The target is an endonuclease/exonuclease/phosphatase family protein from Streptomyces; the sequence shown may be one domain of it.

Target sequence: EYPDGGSEDRGYLAVTTLVGGRPVRVFNTHLAQRRQEEVRAGQVEVLAAEVARHDRAIVLGDFNAVPRAPELGPMWALAADTDPGCRASTARTDACTTTTDWDSKFDYVFLRGITARTHRVRPSPHSDHHLLHTDLNQD
Starting binder sequence: MRKIIYLYLGVGPAKLVINDDDDDDDDTMSVTLFNKNDDDDDDDDDEARAIDDDGDIEYEVGRL

This is the structural model for those sequences.
Amino acid sequence: EYPDGGSEDRGYLAVTTLVGGRPVRVFNTHLAQRRQEEVRAGQVEVLAAEVARHDRAIVLGDFNAVPRAPELGPMWALAADTDPGCRASTARTDACTTTTDWDSKFDYVFLRGITARTHRVRPSPHSDHHLLHTDLNQD
Amino acid sequence: MRKIIYLYLGVGPAKLVINDDDDDDDDTMSVTLFNKNDDDDDDDDDEARAIDDDGDIEYEVGRL
């Protein structure tokens, strides 16, 4: 919720689907942008509480935060990003493949109880964000 | 069997492809994330929705 009580609400979309007969909960979100760190932290806390209810989950979207941003801590506690070099402890973006035209990583595919086989990031002519593509392992 | 699910939240869709083909020795899931420019105007907001290729996916929308 924005500090000034604005009408901008962020949400998430969630579905459950079966992969190899086992359920996976998939969350898609787009968090508050710019220097709204406190708002974004609250959003992450709500989202993480929902994600924690599922032992197999994918949480994806534009988190509007770099990997080391403190507000992403609850997500890193529950899940790992598909970028194999990217962790909460990564202080610089050169260990994480960036996802925007201005060389920042804002876009994530967080995996809980699932592992990634591939992680690919490609620039897009239709957006200043890059395309993320990942193939996931089935256990 | 191949199943495609689109997750559409605002203007930044995600596409999931589930390949559960018994002719192949791997069941796989692929995810593609397409995010729109961050400083787009809010005047033309789309509601969240999920669509699959056989039309019976159930989805939930939550507030943050």

Every structure and binding effect described here is inferred by computation; none has been observed in an experiment.

## Trial 1: K3R

Lys3 lies on the binder's first strand. What does the replacement K3R do to predicted binding?

Result: Predicted affinity increases, and Arg3 is carried forward. Lys3 makes only slight contact with target Thr17, whereas the Arg3 side chain hydrogen-bonds to Thr17 and to the backbone of target Leu18. Both residues are positively charged, so the gain probably reflects arginine's greater capacity for hydrogen bonding.

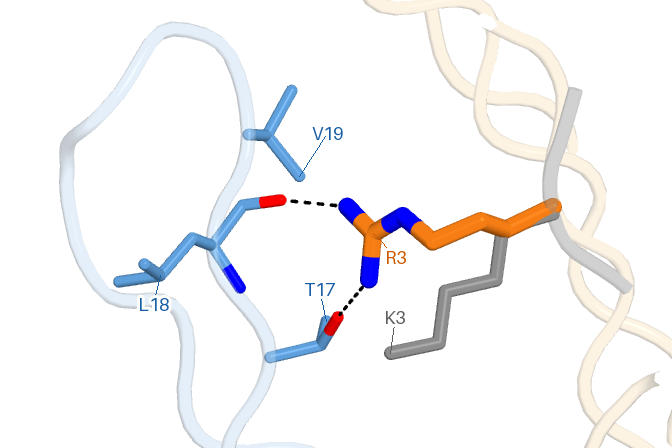
Close-up of K3R with target residues Thr17, Leu18 and Val19; the old side chain is gray, the new one orange and the target blue. Only one of the repeated predictions is pictured each time, with dashes for its possible hydrogen bonds; the text follows the consensus of the predictions, so the two can differ.

## Trial 2: N35V + R63K

Asn35 sits in a loop and Arg63 on the last strand. How does the variant N35V + R63K compare with the parent sequence?

Result: It scores about level, so the parent sequence stays. Val35 keeps its contacts with target Asp62, Asp107 and His129, and its backbone hydrogen bond to target Ser127, but the side-chain hydrogen bond to Asp107 goes. Lys63 loses arginine's salt bridge with target Asp9. These polar contacts may contribute little overall, though the pair cannot be separated here.

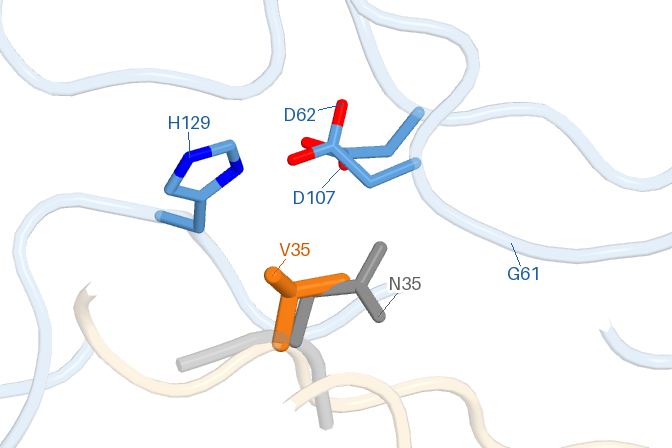
Close-up of N35V with target residues Gly61, Asp62, Asp107 and His129.

## Trial 3: L7G + V31H + D41N

Leu7 and Val31 lie on strands, and Asp41 in a loop without steady target contact. What follows from L7G + V31H + D41N?

Result: The variant falls far below the parent sequence, which is kept. Leu7 normally rests against target Leu13, Val15 and Asn28, and Val31 against target Thr134. In the variant the binder is no longer placed reliably, so its new contacts cannot be read. Losing greasy side chains at 7 and 31 is a plausible cause, but the three replacements are not separated.

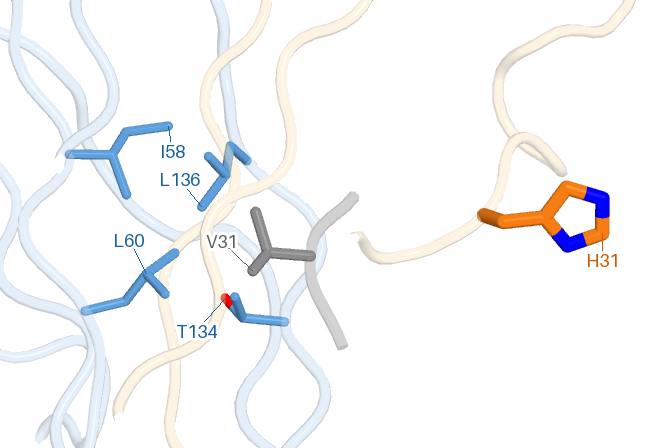
Close-up of V31H, laid onto the earlier design's pose, with target residues Ile58, Leu60, Thr134 and Leu136.

## Trial 4: L9Y + V11N

Positions 9 and 11 share a loop after the first strand. What happens when both change, as L9Y + V11N?

Result: The modelled interaction gets stronger, and both replacements are carried forward. Leu9 touches target Asn28 and Thr29. Tyr9 reaches further, to Gly11, Tyr12, Leu13 and His30 as well, and its side chain hydrogen-bonds to the backbone of target Asp9 and Gly11. Asn11 hydrogen-bonds to target Asp62 through its side chain and to His30 through its backbone, where Val11 makes little contact. Polar groups seem to suit this polar area, but the two share the credit.

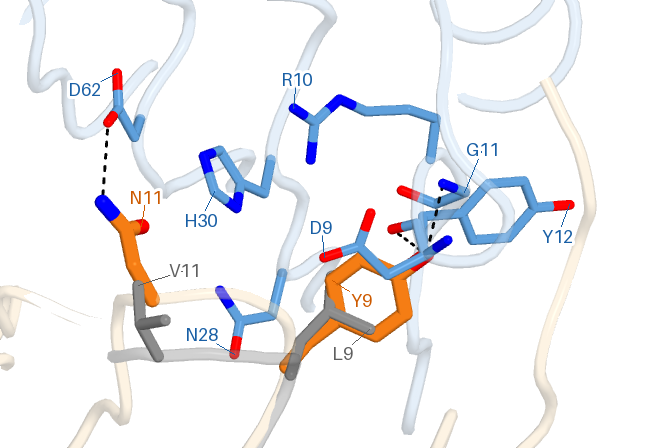
Close-up of L9Y and V11N with target residues Asp9, Arg10, Gly11, Tyr12, Asn28, His30 and Asp62.

## Trial 5: L7W

Does a much larger side chain suit position 7, on the first strand? The replacement is L7W.

Result: The variant strongly underperforms in silico, and Leu7 stays. Leu7 sits against target Leu13, Val15 and Asn28; with Trp7 the model gives no dependable placement of the binder. Tryptophan is probably too bulky for the space leucine fills.

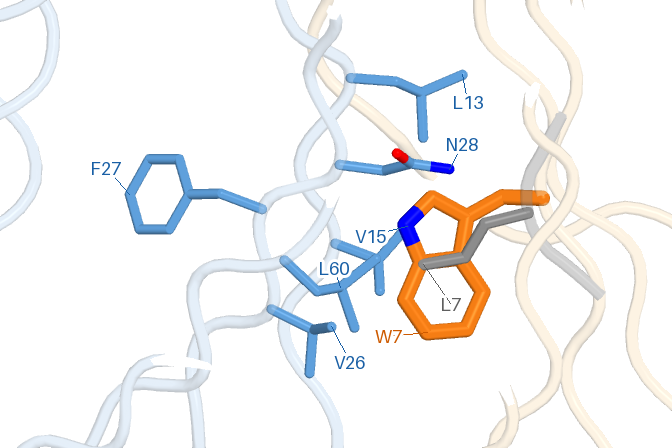
Close-up of L7W with target residues Leu13, Val15, Val26, Phe27, Asn28 and Leu60.

## Trial 6: Y59T

Tyr59 is in the loop leading into the last strand. What does Y59T do?

Result: It is expected to reduce affinity, so Tyr59 is retained. Tyr59 lies against target Leu13. Thr59 touches both Leu13 and target Val15, so the list of contacts does not shrink. The likelier loss is the large aromatic surface, which a small threonine cannot replace.

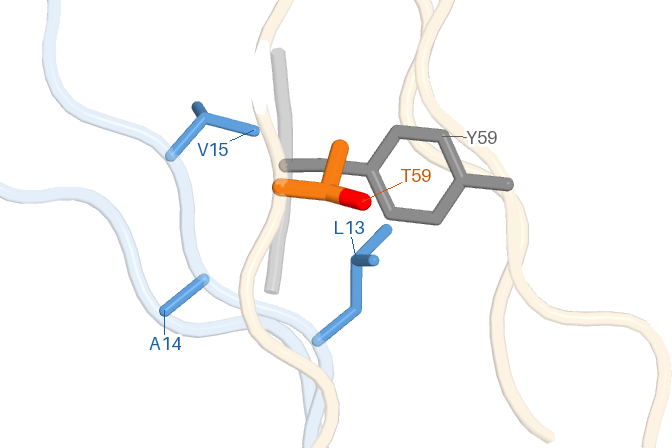
Close-up of Y59T with target residues Leu13, Ala14 and Val15.

## Trial 7: V31I

Position 31 is in the middle of the third strand. What does one extra carbon do there, in V31I?

Result: The variant outperforms the parent sequence in silico, and Ile31 is carried forward. Val31 touches target Thr134 and pairs with it backbone to backbone. Ile31 keeps both contacts and adds target Ile58 and Leu60. The extra hydrophobic contact is the likely source of the gain.

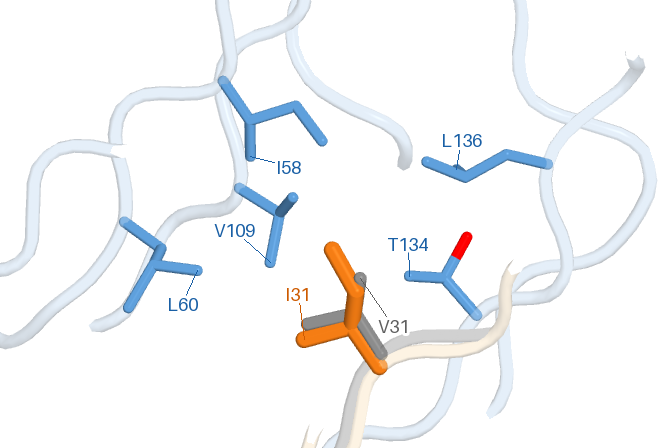
Close-up of V31I with target residues Ile58, Leu60, Val109, Thr134 and Leu136.

## Trial 8: G12V + T32I

Gly12 is in the first loop, without steady target contact, and Thr32 is on the third strand. How does G12V + T32I fare?

Result: Predicted affinity is essentially unchanged, and the parent sequence stays. Val12 gains contact with target His30, Gly61 and Asp62. Ile32 still touches target His133 but loses threonine's hydrogen bond to it, and the Tyr9 side chain loses hydrogen bonds to the backbone of target Glu8 and Tyr12. Gains and losses may cancel.

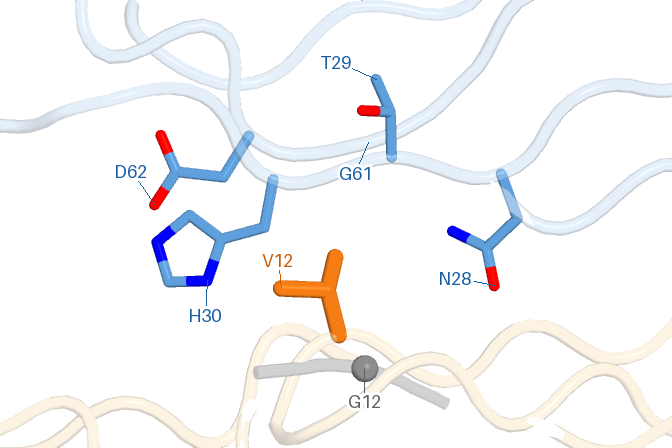
Close-up of G12V with target residues Asn28, Thr29, His30, Gly61 and Asp62.

## Trial 9: N11V + G12T + I31V

This variant returns positions 11 and 31 to valine and adds a new loop residue: N11V + G12T + I31V. Where does it rank?

Result: It scores below the parent sequence and is set aside. Thr12 hydrogen-bonds to target Asn28 and Thr29, but Val11 loses asparagine's hydrogen bonds to target His30 and Asp62, and Val31 loses contact with Ile58 and Leu60. Those losses probably outweigh the gains; their separate shares are unknown.

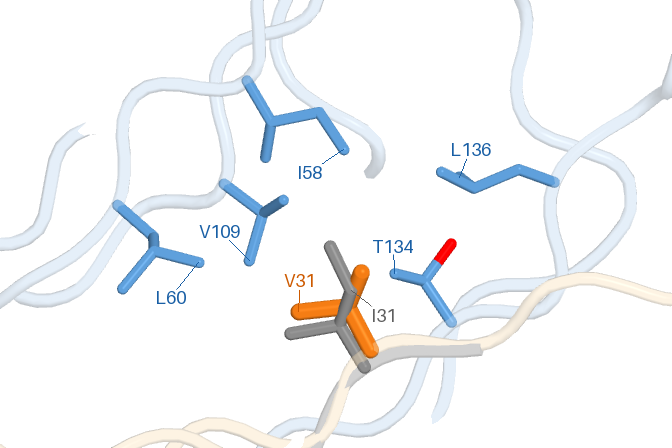
Close-up of I31V with target residues Ile58, Leu60, Val109, Thr134 and Leu136.

## Trial 10: G10E

Gly10 lies between Tyr9 and Asn11. What does a charged side chain do there, in G10E?

Result: Predicted affinity drops sharply, and Gly10 is kept. On paper Glu10 looks useful, with a salt bridge to target Arg10 and a hydrogen bond to target His30. Tyr9 and Asn11 lose hydrogen bonds nearby, but the same ones disappear in trial 8 without a penalty. The contacts do not explain the size of this drop.

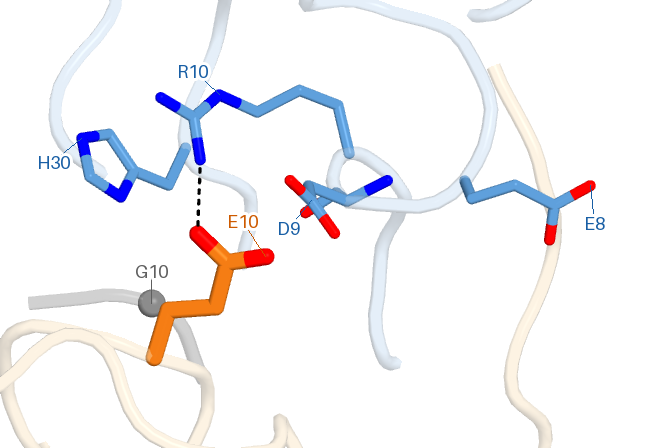
Close-up of G10E with target residues Glu8, Asp9, Arg10 and His30.

## Trial 11: N35V

What does N35V do by itself, in the loop after the third strand?

Result: The variant ranks about equal to the parent sequence, which is retained. Val35 gives up the side-chain hydrogen bond to target Asp107, touches Asp62 and Asp107 instead, and keeps both His129 and the backbone hydrogen bond to Ser127. The exchange appears roughly neutral.

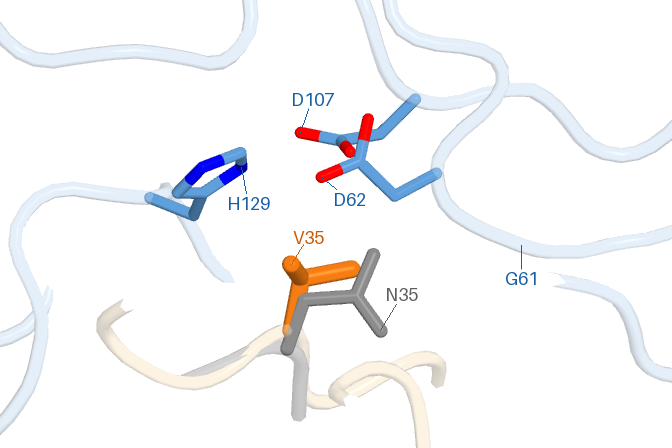
Close-up of N35V alone, with target residues Gly61, Asp62, Asp107 and His129.

## Trial 12: N37D

Asn37 lies in the same loop, near target Ser127 and Asp128. Does the acidic replacement N37D matter?

Result: There is no clear change in silico, so Asn37 stays. The Asp37 side chain hydrogen-bonds to the backbone of target Asp128, but it also puts a negative charge close to that acidic residue. Attraction and repulsion may offset each other.

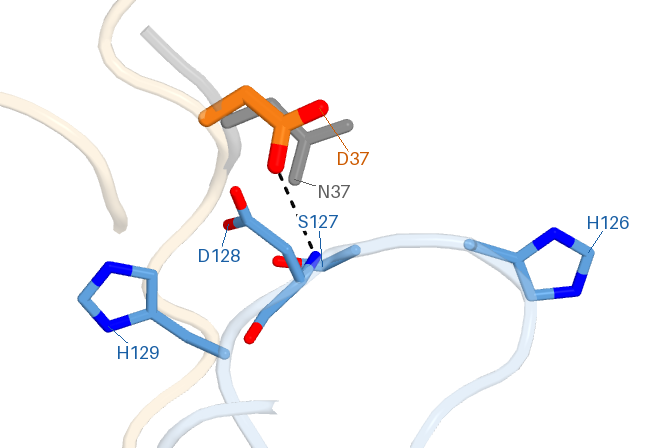
Close-up of N37D with target residues His126, Ser127, Asp128 and His129.

## Trial 13: D20E + D27A + N35V

Asp20 is on the second strand, Asp27 precedes the third, and Asn35 follows it. What does D20E + D27A + N35V do?

Result: The variant is expected to enhance affinity, and all three replacements are carried forward. Glu20 keeps the side-chain hydrogen bond to the backbone of target Gly20. Ala27 touches target Val19, where Asp27 touched Gly20. N35V is neutral alone against this same parent, so the gain needs D20E, D27A or a combination. Removing a charge near hydrophobic Val19 may help.

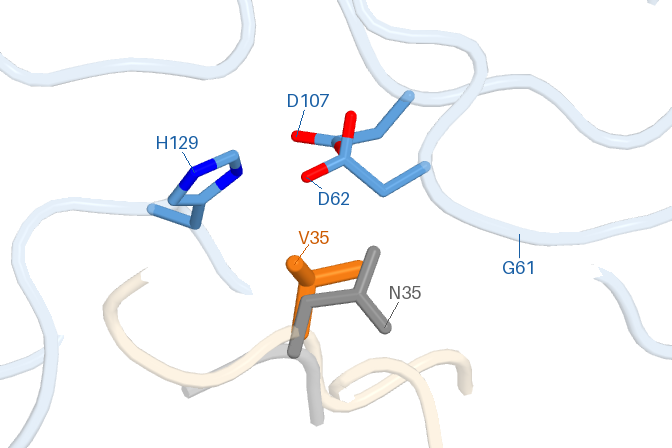
Close-up of N35V, from the variant with D20E and D27A, with target residues Gly61, Asp62, Asp107 and His129.

## Trial 14: D22E + M29L + T32I

Asp22 makes no steady target contact; Met29 and Thr32 are on the third strand. What is the effect of D22E + M29L + T32I?

Result: The variant and the parent sequence score nearly alike, so none of the three is kept. Leu29 holds target Val19 and Leu136 but loses Ile58. Ile32 trades a hydrogen bond to target His133 for simple contact, and Glu22 remains without steady contact. Similar hydrophobic character at position 29 may limit the effect.

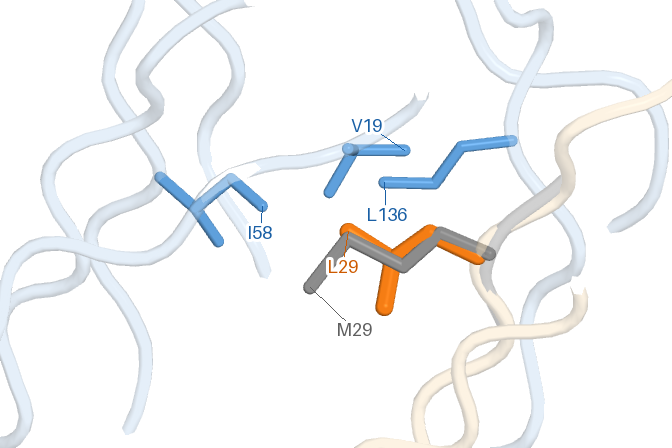
Close-up of M29L with target residues Val19, Ile58 and Leu136.

## Trial 15: I31Q + E58D

What if position 31 becomes polar while a loop acid gets shorter, in I31Q + E58D?

Result: The modelled interaction becomes far weaker, and the parent sequence stands. Ile31 touches target Ile58, Leu60 and Thr134; Glu58 only grazes Val15. The variant has no trustworthy placement on the target. Polar Gln31 is a poor match for Ile58 and Leu60, a likely cause, although E58D is not tested alone.

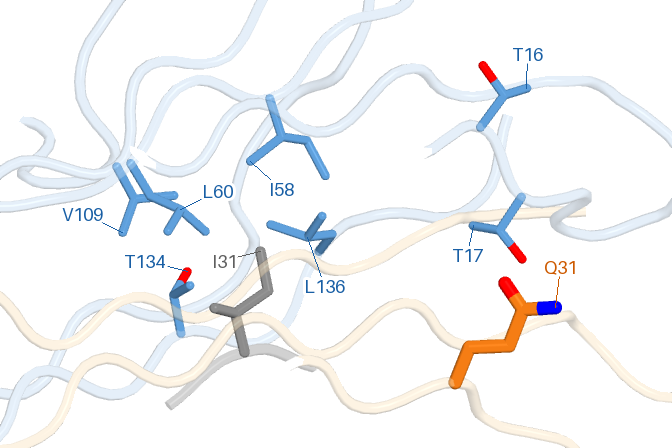
Close-up of I31Q, laid onto the earlier design's pose, with target residues Thr16, Thr17, Ile58, Leu60, Val109, Thr134 and Leu136.

## Trial 16: I5S + G12Y + I18T

Ile5 and Ile18 sit on the first and second strands, and Gly12 in the loop between them. What does I5S + G12Y + I18T do?

Result: It ranks far below the parent sequence and is dropped. Tyr12 gains hydrogen bonds to target His30 and Asp62. But Ser5 loses Ile5's contact with target Thr17, Thr18 only skims Val19, and Arg3 loses its hydrogen bonds to Thr17 and Leu18. The lost hydrophobic surface probably outweighs what Tyr12 adds.

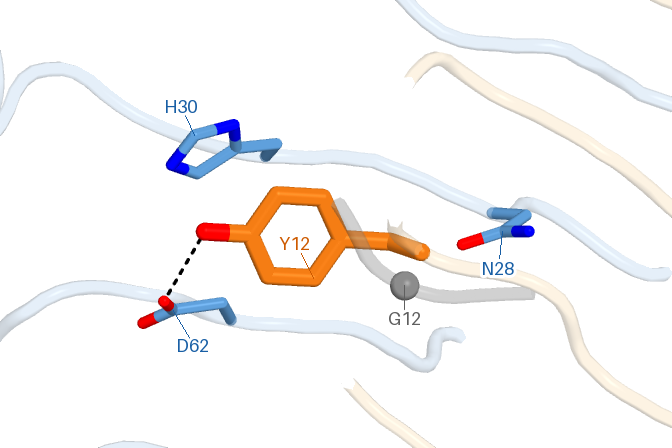
Close-up of G12Y with target residues Asn28, His30 and Asp62.

## Trial 17: N11S + F34E

Asn11 is in the first loop and Phe34 follows the third strand. How does N11S + F34E compare?

Result: It underperforms the parent sequence in silico, and both original residues remain. Ser11 keeps hydrogen bonds to target His30 but loses the one to Asp62. Glu34 still touches target Leu131, now with a charged side chain in place of an aromatic one. Either change could contribute.

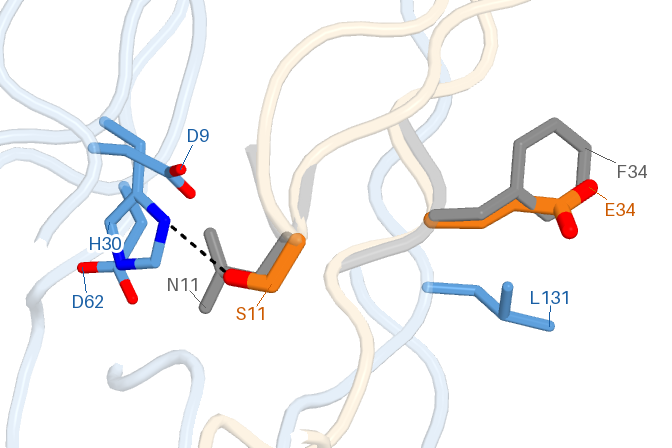
Close-up of N11S and F34E with target residues Asp9, His30, Asp62 and Leu131.

## Trial 18: G12N + D38E + R63K

Two loop residues and one on the last strand change together: G12N + D38E + R63K. What is predicted?

Result: Affinity is predicted to decrease, so the parent sequence is unchanged. The Asn12 side chain gains hydrogen bonds to target Asn28 and the backbone of Thr29, while the backbones of Tyr9 and Asn11 lose theirs to Asn28 and His30. Glu38 and Lys63 make only light contact. The contacts do not show which replacement is responsible.

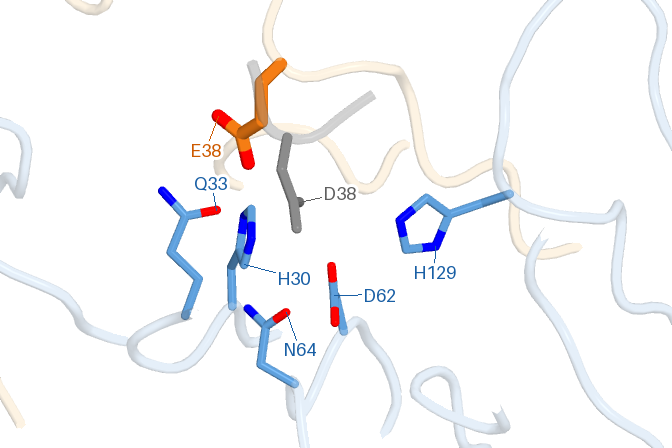
Close-up of D38E with target residues His30, Gln33, Asp62, Asn64 and His129.

## Trial 19: M29L + D38E + D52S

M29L and D38E return in a new combination, with D52S on the fourth strand. Where does M29L + D38E + D52S land?

Result: It scores above the parent sequence, and all three replacements are accepted. Glu38 now forms a salt bridge with target Arg10 and hydrogen bonds to His30 and Asn64, though target Asp62 still lies close with the same charge. Leu29 again gives up Ile58, and position 52 has no steady contact before or after. The new Glu38 contacts may explain the gain, but no variant isolates them.

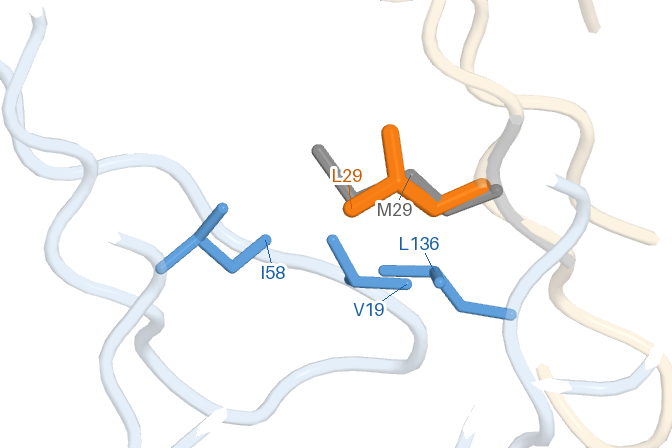
Close-up of M29L, from the variant with D38E and D52S, with target residues Val19, Ile58 and Leu136.

## What this target wants from a binder

The trial 19 variant is the best design overall, and is predicted to bind far better than the start.

Final binder sequence: MRRIIYLYYGNGPAKLVINEDDDDDDATLSITLFVKNEDDDDDDDDEARAISDDGDIEYEVGRL

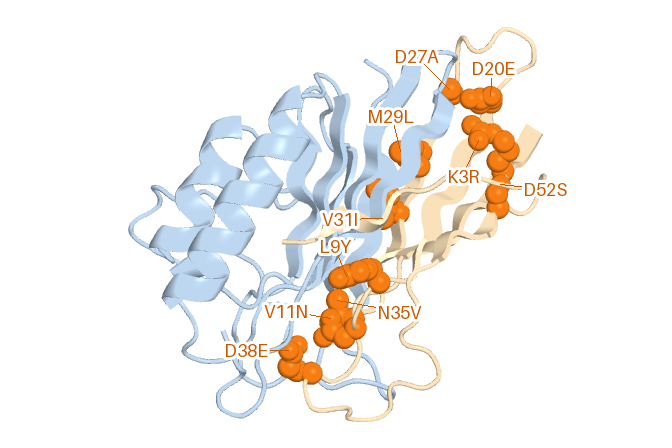
The whole final complex, target pale blue and binder pale orange, with side chains that differ from the start as orange spheres.

The predictions favor a hydrophobic core on the binder's strands. Position 7 wants leucine: tryptophan alone fails badly, and glycine fails in a combination. Position 31 wants isoleucine, which beats valine directly; histidine and glutamine appear only in variants that collapse. Ile5 and Ile18 are best left hydrophobic, though they were weakened only together. Tyr59 should stay aromatic.

Around the rim, polar side chains do well. Arg3 hydrogen-bonds to target Thr17 and Leu18. Tyr9 and Asn11 serve the area around target Asp9, His30 and Asp62, and both valine and serine at 11 occur in weaker variants. Glu38 can reach target Arg10, but its record is mixed: one combination is worse, another better. Position 35 tolerates asparagine or valine.

Avoid glutamate at position 10, despite its apparently good contacts. Be wary of filling position 12: no variant that does so is predicted to improve, though all carry other changes. Above all, new hydrogen bonds are not expected to make up for a damaged hydrophobic core.